# Side-chain substitutions in a minibinder against a CYTH domain protein

The target is a bacterial CYTH domain-containing protein: MEIERKFTIKELPVDLDSHTCLLIEQAYLNTDPVIRIRRQDDDYYLTYKGKGLMAREEYNLPLTREAYEHLLPKADGNIITKKRYLFPISVPSFREGYQPESMPSLTIELDVFEAPFAPLIIAEVEFPDKEMADAFLPPDWFLADVTLDKRYHNSNLSRMKDPASLQNSSSLQDPSFLQG

The starting design is a 72-residue minibinder: SEELIARLRRVREQMQADLEDIRERSRSADPEERERYAEVYAVIAATSRALVQAVEVDPSLYDQLVRRAGDD

The two are predicted to dock like this:
């Protein structure tokens, strides 16, 4: 049901610290099938995604803090730590000719990654359907749409041997990444 | 309902296939990776049981716990 688009950005917004910030830590015990544990402030989850193609179901189970802390040292790969800032979009822009039935409640999730991925910054927006996602016009401070670039997917970040290689794709001046 | 039962059956069949795949990978793994696969196996099995138990207690939890997967 939820459709997501991902973007790199040109520069950090000046009002960053005025927005709600969630502290996110996550790690993969396995990437195929996906077994991921995640902390979001004081909420802890396990996510399971089975093997195979398309239309697979994702299973999300709450964890106690103790269970999360027990599992975290067993992670296979990079632990991904980031701050997620929430930017509500009060008046979203859409392509000419698109009219949503009702004004959507959209939020930019701006992820500012910590080491080893720093200074990676990714903006994400979730949409109720694909038509709205395709019609959405990103704000001026977004740079490239990287939705289909699997290098930015969490499972690939967790397995990445050289996380610094994504520095060239950040808002900080390497357009060559956008060509690859 | 019959729809819920069918959905749970498909989820359990998928998890069972994943358990078999993990078991197979474990047989050819070195000792350190075999220990990791044992943990992965245990988590998948526990997740399967937890999902079934939660839905048996409160069927409305199915849609909270299970949804269509996005990219990861």

The site on the target combines strand residues (L29, I35, Y48 and E57 through L61), loop residues (D32, P33, K51 and D76) and a helix bearing H70, L71 and K74. The binder lays its first two helices across this surface. After its third helix, a short strand runs beside the target's E58 and leads into an acidic tail.

Nothing here comes from a binding experiment, and every structure and outcome is a computed prediction. Each trial makes substitutions in the incumbent, the best design so far, and is judged against it.

## Trial 1: R36N+D71Y

Binder R36, in helix 2, forms a salt bridge with target D76 and hydrogen bonds to N30 and the backbone of L29. Binder D71, in the tail, rests against target H153.

The way I read the prediction, R36N+D71Y is a loss for binding. The variant has no reliable pose from which to read contacts. Asparagine lacks arginine's charge and reach, which may matter near D76, but the bulky tyrosine could also be responsible.

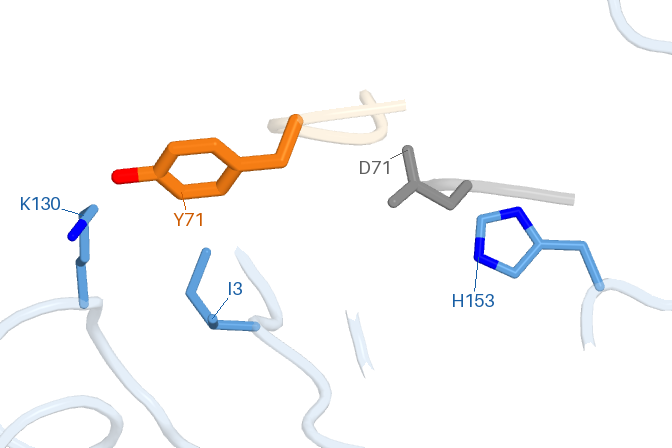
D71Y near target I3, K130 and H153, with the variant overlaid on the earlier pose and, as in all close-ups, the old side chain gray, the new one orange and target residues blue. Each close-up shows one of several predicted models, with close polar atoms joined by dashes; the discussion ignores those that don't recur across predictions.

## Trial 2: I44Y

Binder I44, also in helix 2, packs against a hydrophobic patch formed by target I35 and Y48.

According to the prediction, I44Y makes the binder far worse at holding the target, and no convincing complex emerges. This substitution comes alone, so the loss belongs to it. The patch probably suits a compact, nonpolar side chain better than a long ring ending in a hydroxyl.

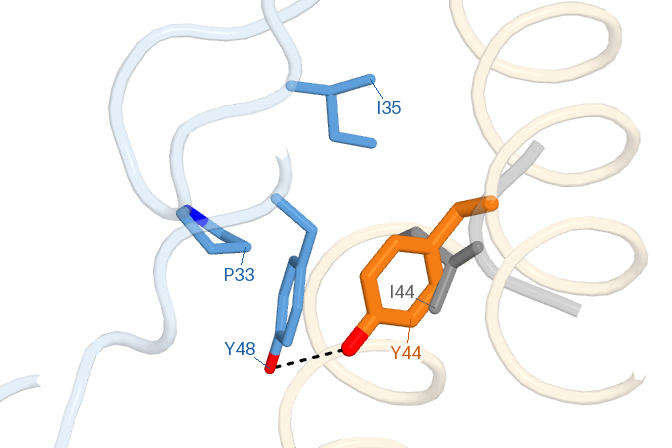
I44Y with target P33, I35 and Y48.

## Trial 3: R68K

R68 lies in the binder's short strand and leans on target A55.

Carrying R68K, the binder is expected to bind much like the incumbent. The lysine lies against target M1 instead, and binder D72 loses a backbone hydrogen bond to target S155. One flexible, positive side chain apparently serves as well as the other. The starting design remains the incumbent.

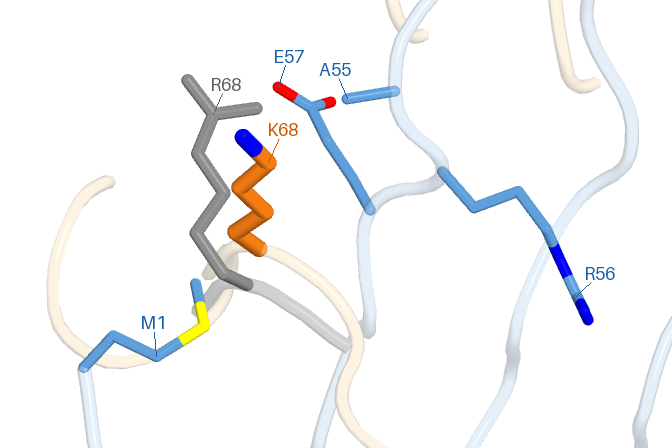
R68K with target M1, A55, R56 and E57.

## Trial 4: R7Q+I44Q

Binder R7, in helix 1, makes a salt bridge with target E57, while binder I44 covers target I35 and Y48.

As I see the modelling, R7Q+I44Q is a large loss for binding, and the binder's placement becomes uncertain. Glutamine brings a polar amide to the hydrophobic patch, which fits the idea that position 44 needs a nonpolar side chain. However, the charge at position 7 disappears too, so the effects cannot be separated.

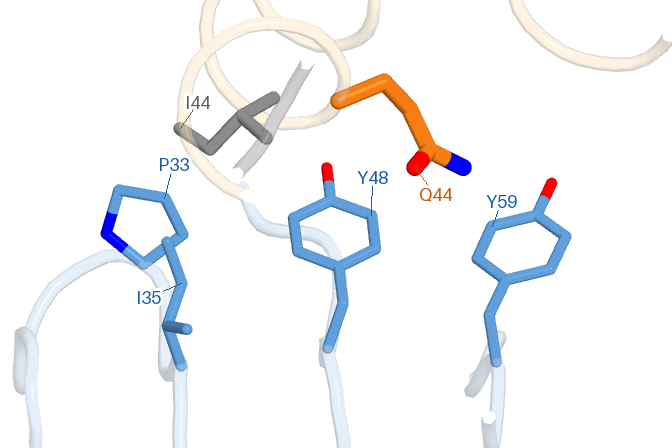
I44Q with target P33, I35, Y48 and Y59.

## Trial 5: V11R

Binder V11 sits one turn along helix 1 from R7 and packs against target Y59.

The prediction is that V11R makes the binder better at holding the target. The arginine keeps the Y59 contact and adds a salt bridge to target E57. Helix 2 also adjusts: binder R36 packs on target L29 but loses its hydrogen bond to N30, binder E39 reaches target H70 and L71, and binder I44 slips off target I35.

Arginine can offer both a hydrocarbon stem to a ring and a charged tip to an acid. That may help here, although the gain could equally come from the wider adjustment. V11R joins the incumbent.

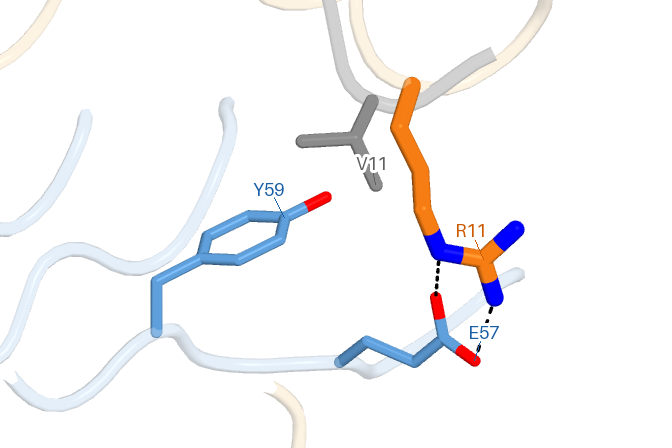
V11R with target E57 and Y59.

## Trial 6: D18P+D72N

Binder D18, within helix 1, packs against target P33 and hydrogen bonds to Y48. The binder's last residue, D72, hydrogen bonds to target Y28 and forms a salt bridge with the target's own R36.

With D18P+D72N, the binder is predicted to bind far worse than the incumbent, and it finds no dependable pose. Proline cannot make aspartate's side-chain hydrogen bond and may kink the helix, while asparagine removes the charge facing target R36. Either could account for the result.

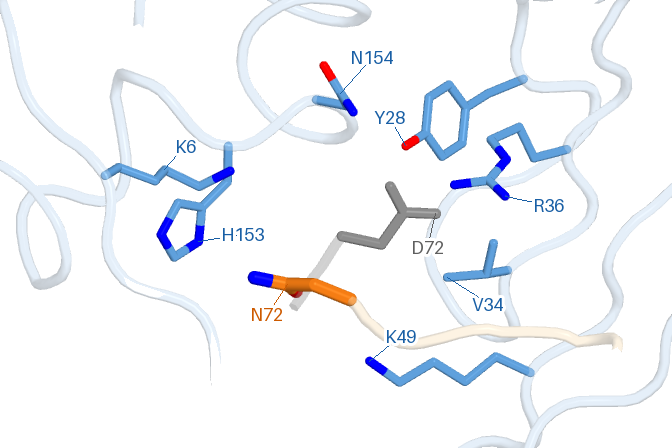
D72N, with the variant overlaid on the earlier pose, near target K6, Y28, V34, R36, K49, H153 and N154.

## Trial 7: V43G+T47V

These residues are a turn apart in helix 2. In the incumbent, binder V43 contacts target I35 and L46, and binder T47 contacts target Y48 and Y59.

By my reading, V43G+T47V is a predicted gain for binding. G43 only grazes the former partners of V43, while V47 stays against both tyrosines. Binder I44 regains target I35, and binder R11 adds a hydrogen bond to target Y59.

Valine replaces threonine's hydroxyl with a methyl group, which plausibly suits the aromatic surroundings. Glycine may let the helix settle closer, despite its usual cost to helix stability. Neither is tested alone, and both are carried forward.

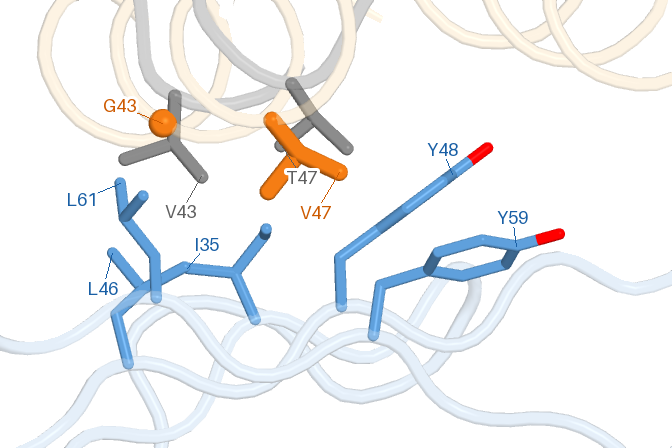
V43G+T47V with target I35, L46, Y48, Y59 and L61.

## Trial 8: R11P+A45L

Binder R11 now has a salt bridge to target E57, and both packs against and hydrogen bonds to Y59. Binder A45, in helix 2, has no consistent contact with the target.

According to the prediction, R11P+A45L leaves the binder better at holding the target. P11 merely brushes Y59, and L45 has no lasting target contact. Elsewhere, binder Q14 meets target G50, binder D18 hydrogen bonds to the backbone of target K51, and the backbone of binder G70 bonds to target K49.

The contacts at the substituted positions do not explain this gain. Proline might reshape helix 1, or leucine might improve the binder's own packing. Evidently the salt bridge from position 11 is dispensable in this setting. Both substitutions enter the incumbent, with proline replacing the earlier arginine.

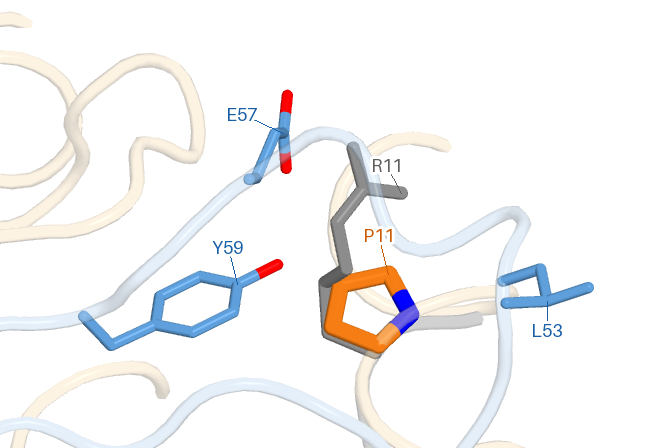
R11P with target L53, E57 and Y59.

## Trial 9: Y62W+R68F

Binder Y62, in helix 3, lightly touches target E57. In the incumbent, binder R68 has only glancing contact with target E2, R56 and E58.

Carrying Y62W+R68F, the binder is computed to bind far worse than the incumbent, with no trustworthy docking arrangement. Position 68 accepts lysine, but phenylalanine is rigid and uncharged, perhaps a poor match for these charged neighbours. Tryptophan might also disturb the packing of helix 3.

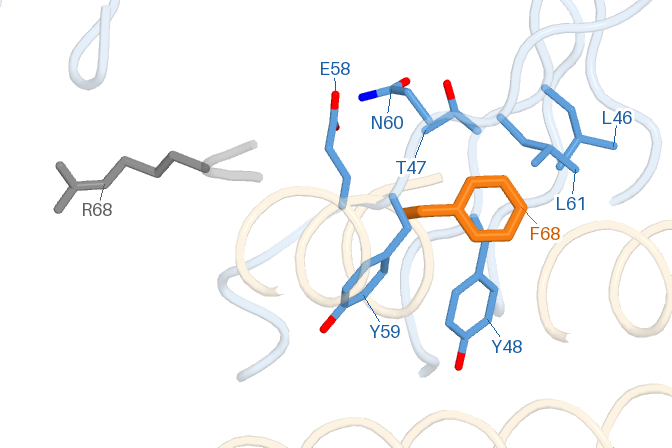
R68F, with the variant overlaid on the earlier pose, near target L46, T47, Y48, E58, Y59, N60 and L61.

## Trial 10: Y37L+A46W

Both positions are in helix 2, where binder Y37 skims target N30 and binder A46 skims target L61.

The way I see the prediction, Y37L+A46W is a large loss for binding. No pose is clear enough to interpret. Tryptophan may not fit where alanine already reaches the target, or the tyrosine may support the binder's fold. A light contact need not mean that a position is free to change.

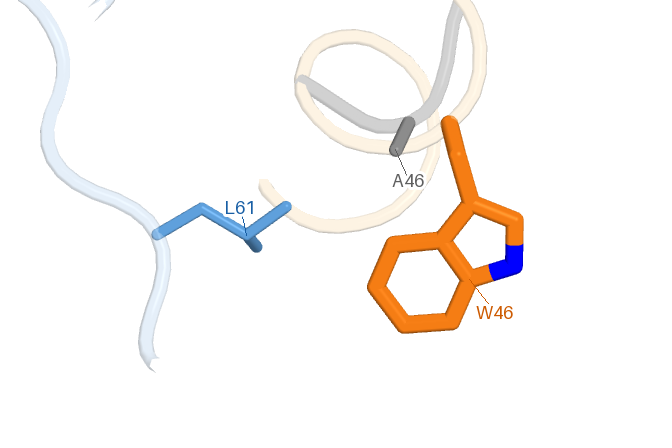
A46W beside target L61, with the variant overlaid on the earlier pose.

## Trial 11: E39V+L65T

Binder E39, in helix 2, forms a salt bridge with target K74, hydrogen bonds to H70 and packs against L71. Binder L65, at the end of helix 3, makes a backbone hydrogen bond with target N60.

In the model, E39V+L65T makes the binder worse at holding the target. V39 has only faint contact with target L29, L71 and K74. T65 keeps the backbone bond and packs on target Y59, and binder D72 gains a backbone bond to target S155. Losing the glutamate's polar contacts is the likelier cause, though this pair does not isolate it.

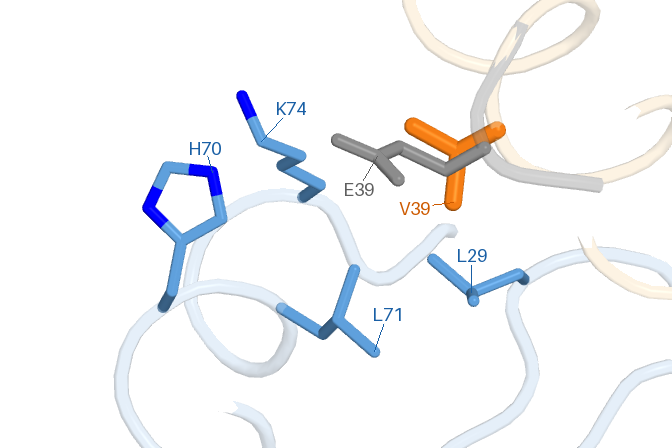
E39V with target L29, H70, L71 and K74.

## Trial 12: I22L+R36L

Binder I22, in helix 1, packs on target P33. Binder R36 pairs with target D76, lies against L29 and hydrogen bonds to its backbone.

With I22L+R36L, the binder is expected to bind worse than the incumbent. L22 has no stable target contact, and binder L36 packs on target L29 and K74 without the polar bonds. Binder D18 also stops packing on target Y48, and binder R25 loses its hydrogen bond to the backbone of target D32. Hydrophobic contact seems a poor replacement for the arginine's interactions, but the loosening of helix 1 may contribute too.

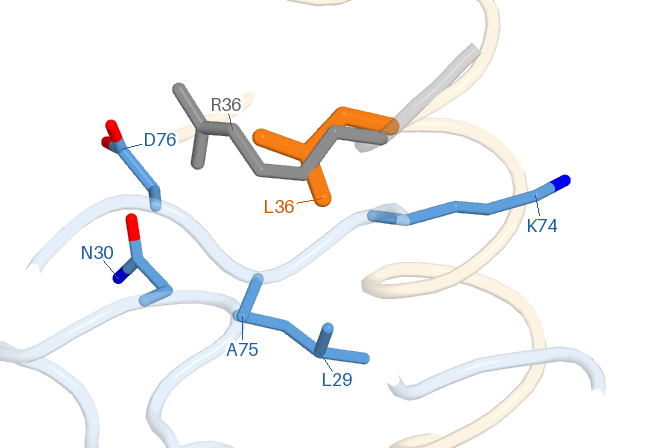
R36L with target L29, N30, K74, A75 and D76.

## Trial 13: R36N+G70S

Binder R36 again starts out engaged with target L29 and D76. Binder G70, in the tail, hydrogen bonds through its backbone to target K49 and E58.

To my eye, R36N+G70S is a predicted loss for binding. S70 preserves both bonds and binder L65 gains contact with target L61, but N36 only brushes target K74. This points toward the missing arginine. Every variant lacking it fares worse, although each also carries a second substitution.

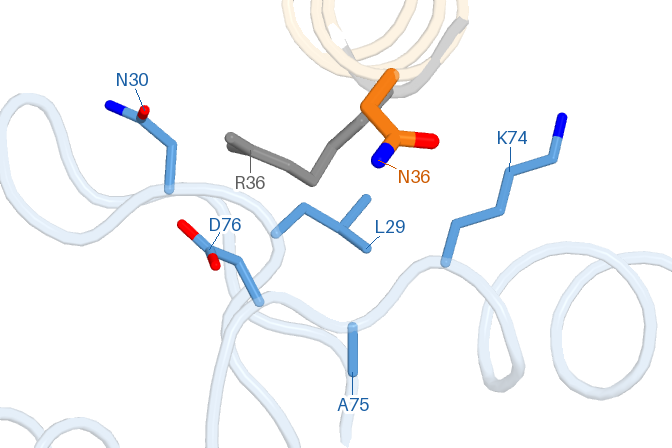
R36N with target L29, N30, K74, A75 and D76.

## Trial 14: M15I+V66D

Binder M15, in helix 1, packs against target Y48. V66, in the binder's strand, packs against target E57 and Y59.

According to the prediction, M15I+V66D makes the binder worse at holding the target. I15 retains the Y48 contact, whereas D66 scarcely meets target R56 and E58. Binder R67 and A69 lose their backbone bonds to target E58 and R56, respectively, and A69 leaves target K49.

Aspartate is a poor strand former and brings negative charge toward the target's glutamates. It probably loosens the strand pairing, though an effect of M15I cannot be excluded.

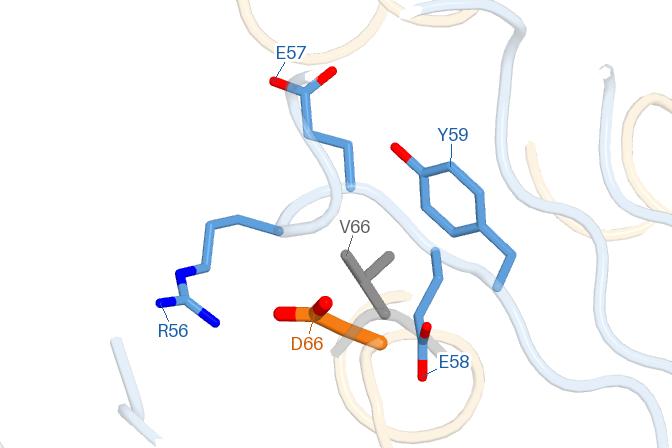
V66D with target R56, E57, E58 and Y59.

## Trial 15: R67T

R67, in the binder's strand, makes a backbone hydrogen bond with target E58.

Carrying R67T, the binder is predicted to bind about as well as the incumbent. Threonine keeps that bond and adds a hydrogen bond to target N60. The position seems to work mainly through its backbone, which a strand-friendly threonine can maintain. The substitution is not carried forward.

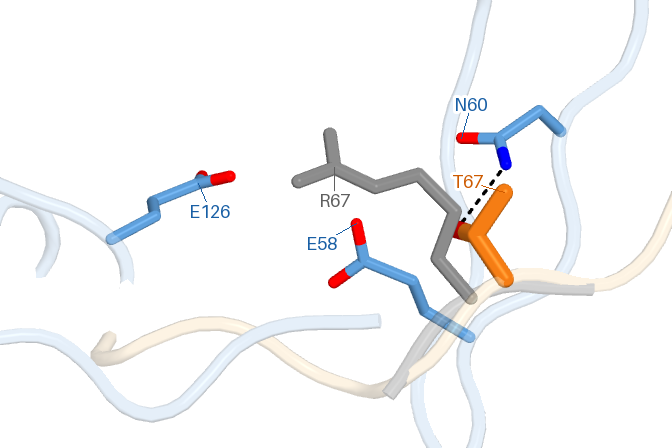
R67T with target E58, N60 and E126.

## The resulting design

The best design comes from trial 8 and differs from the start by V11P+V43G+A45L+T47V. Its interface is modelled with confidence, and its predicted binding is far better than that of the starting design.

Its sequence is: SEELIARLRRPREQMQADLEDIRERSRSADPEERERYAEVYAGILAVSRALVQAVEVDPSLYDQLVRRAGDD

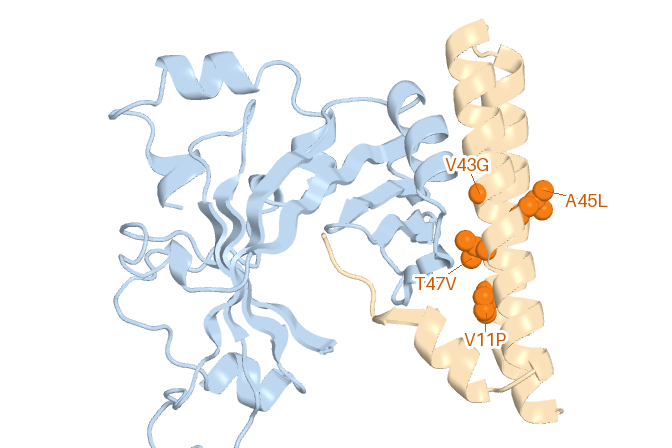
The whole final complex, with the target pale blue, the binder pale orange and the side chains that differ from the start shown as orange spheres.

## What this target wants from a binder

The predictions favor compact, nonpolar side chains over target I35, Y48 and Y59, supplied by binder V40, I44 and V47 and flanked by M15 and L51. The evidence is most direct at position 44, where tyrosine alone is very costly.

Around this patch, they favor matched polar groups: binder R36 against target D76, binder E39 against target K74 and H70, and binder D18 against target Y48 and the K51 backbone. These preferences are inferred from paired substitutions.

They also favor backbone pairing between binder residues 65 to 69 and target R56, E58 and N60, with a nonpolar strand former such as valine at 66. Threonine at 67 and lysine at 68 are tolerated. Position 11 accepts arginine or, alongside L45, proline, and glycine at 43 works alongside V47.

The changes to avoid, on these predictions, are bulky or polar side chains at 44, loss of charge at 36 or 39, and aspartate at 66. Proline at 18 and large new rings at 46, 62, 68 or 71 also call for caution, although each appears only with another substitution.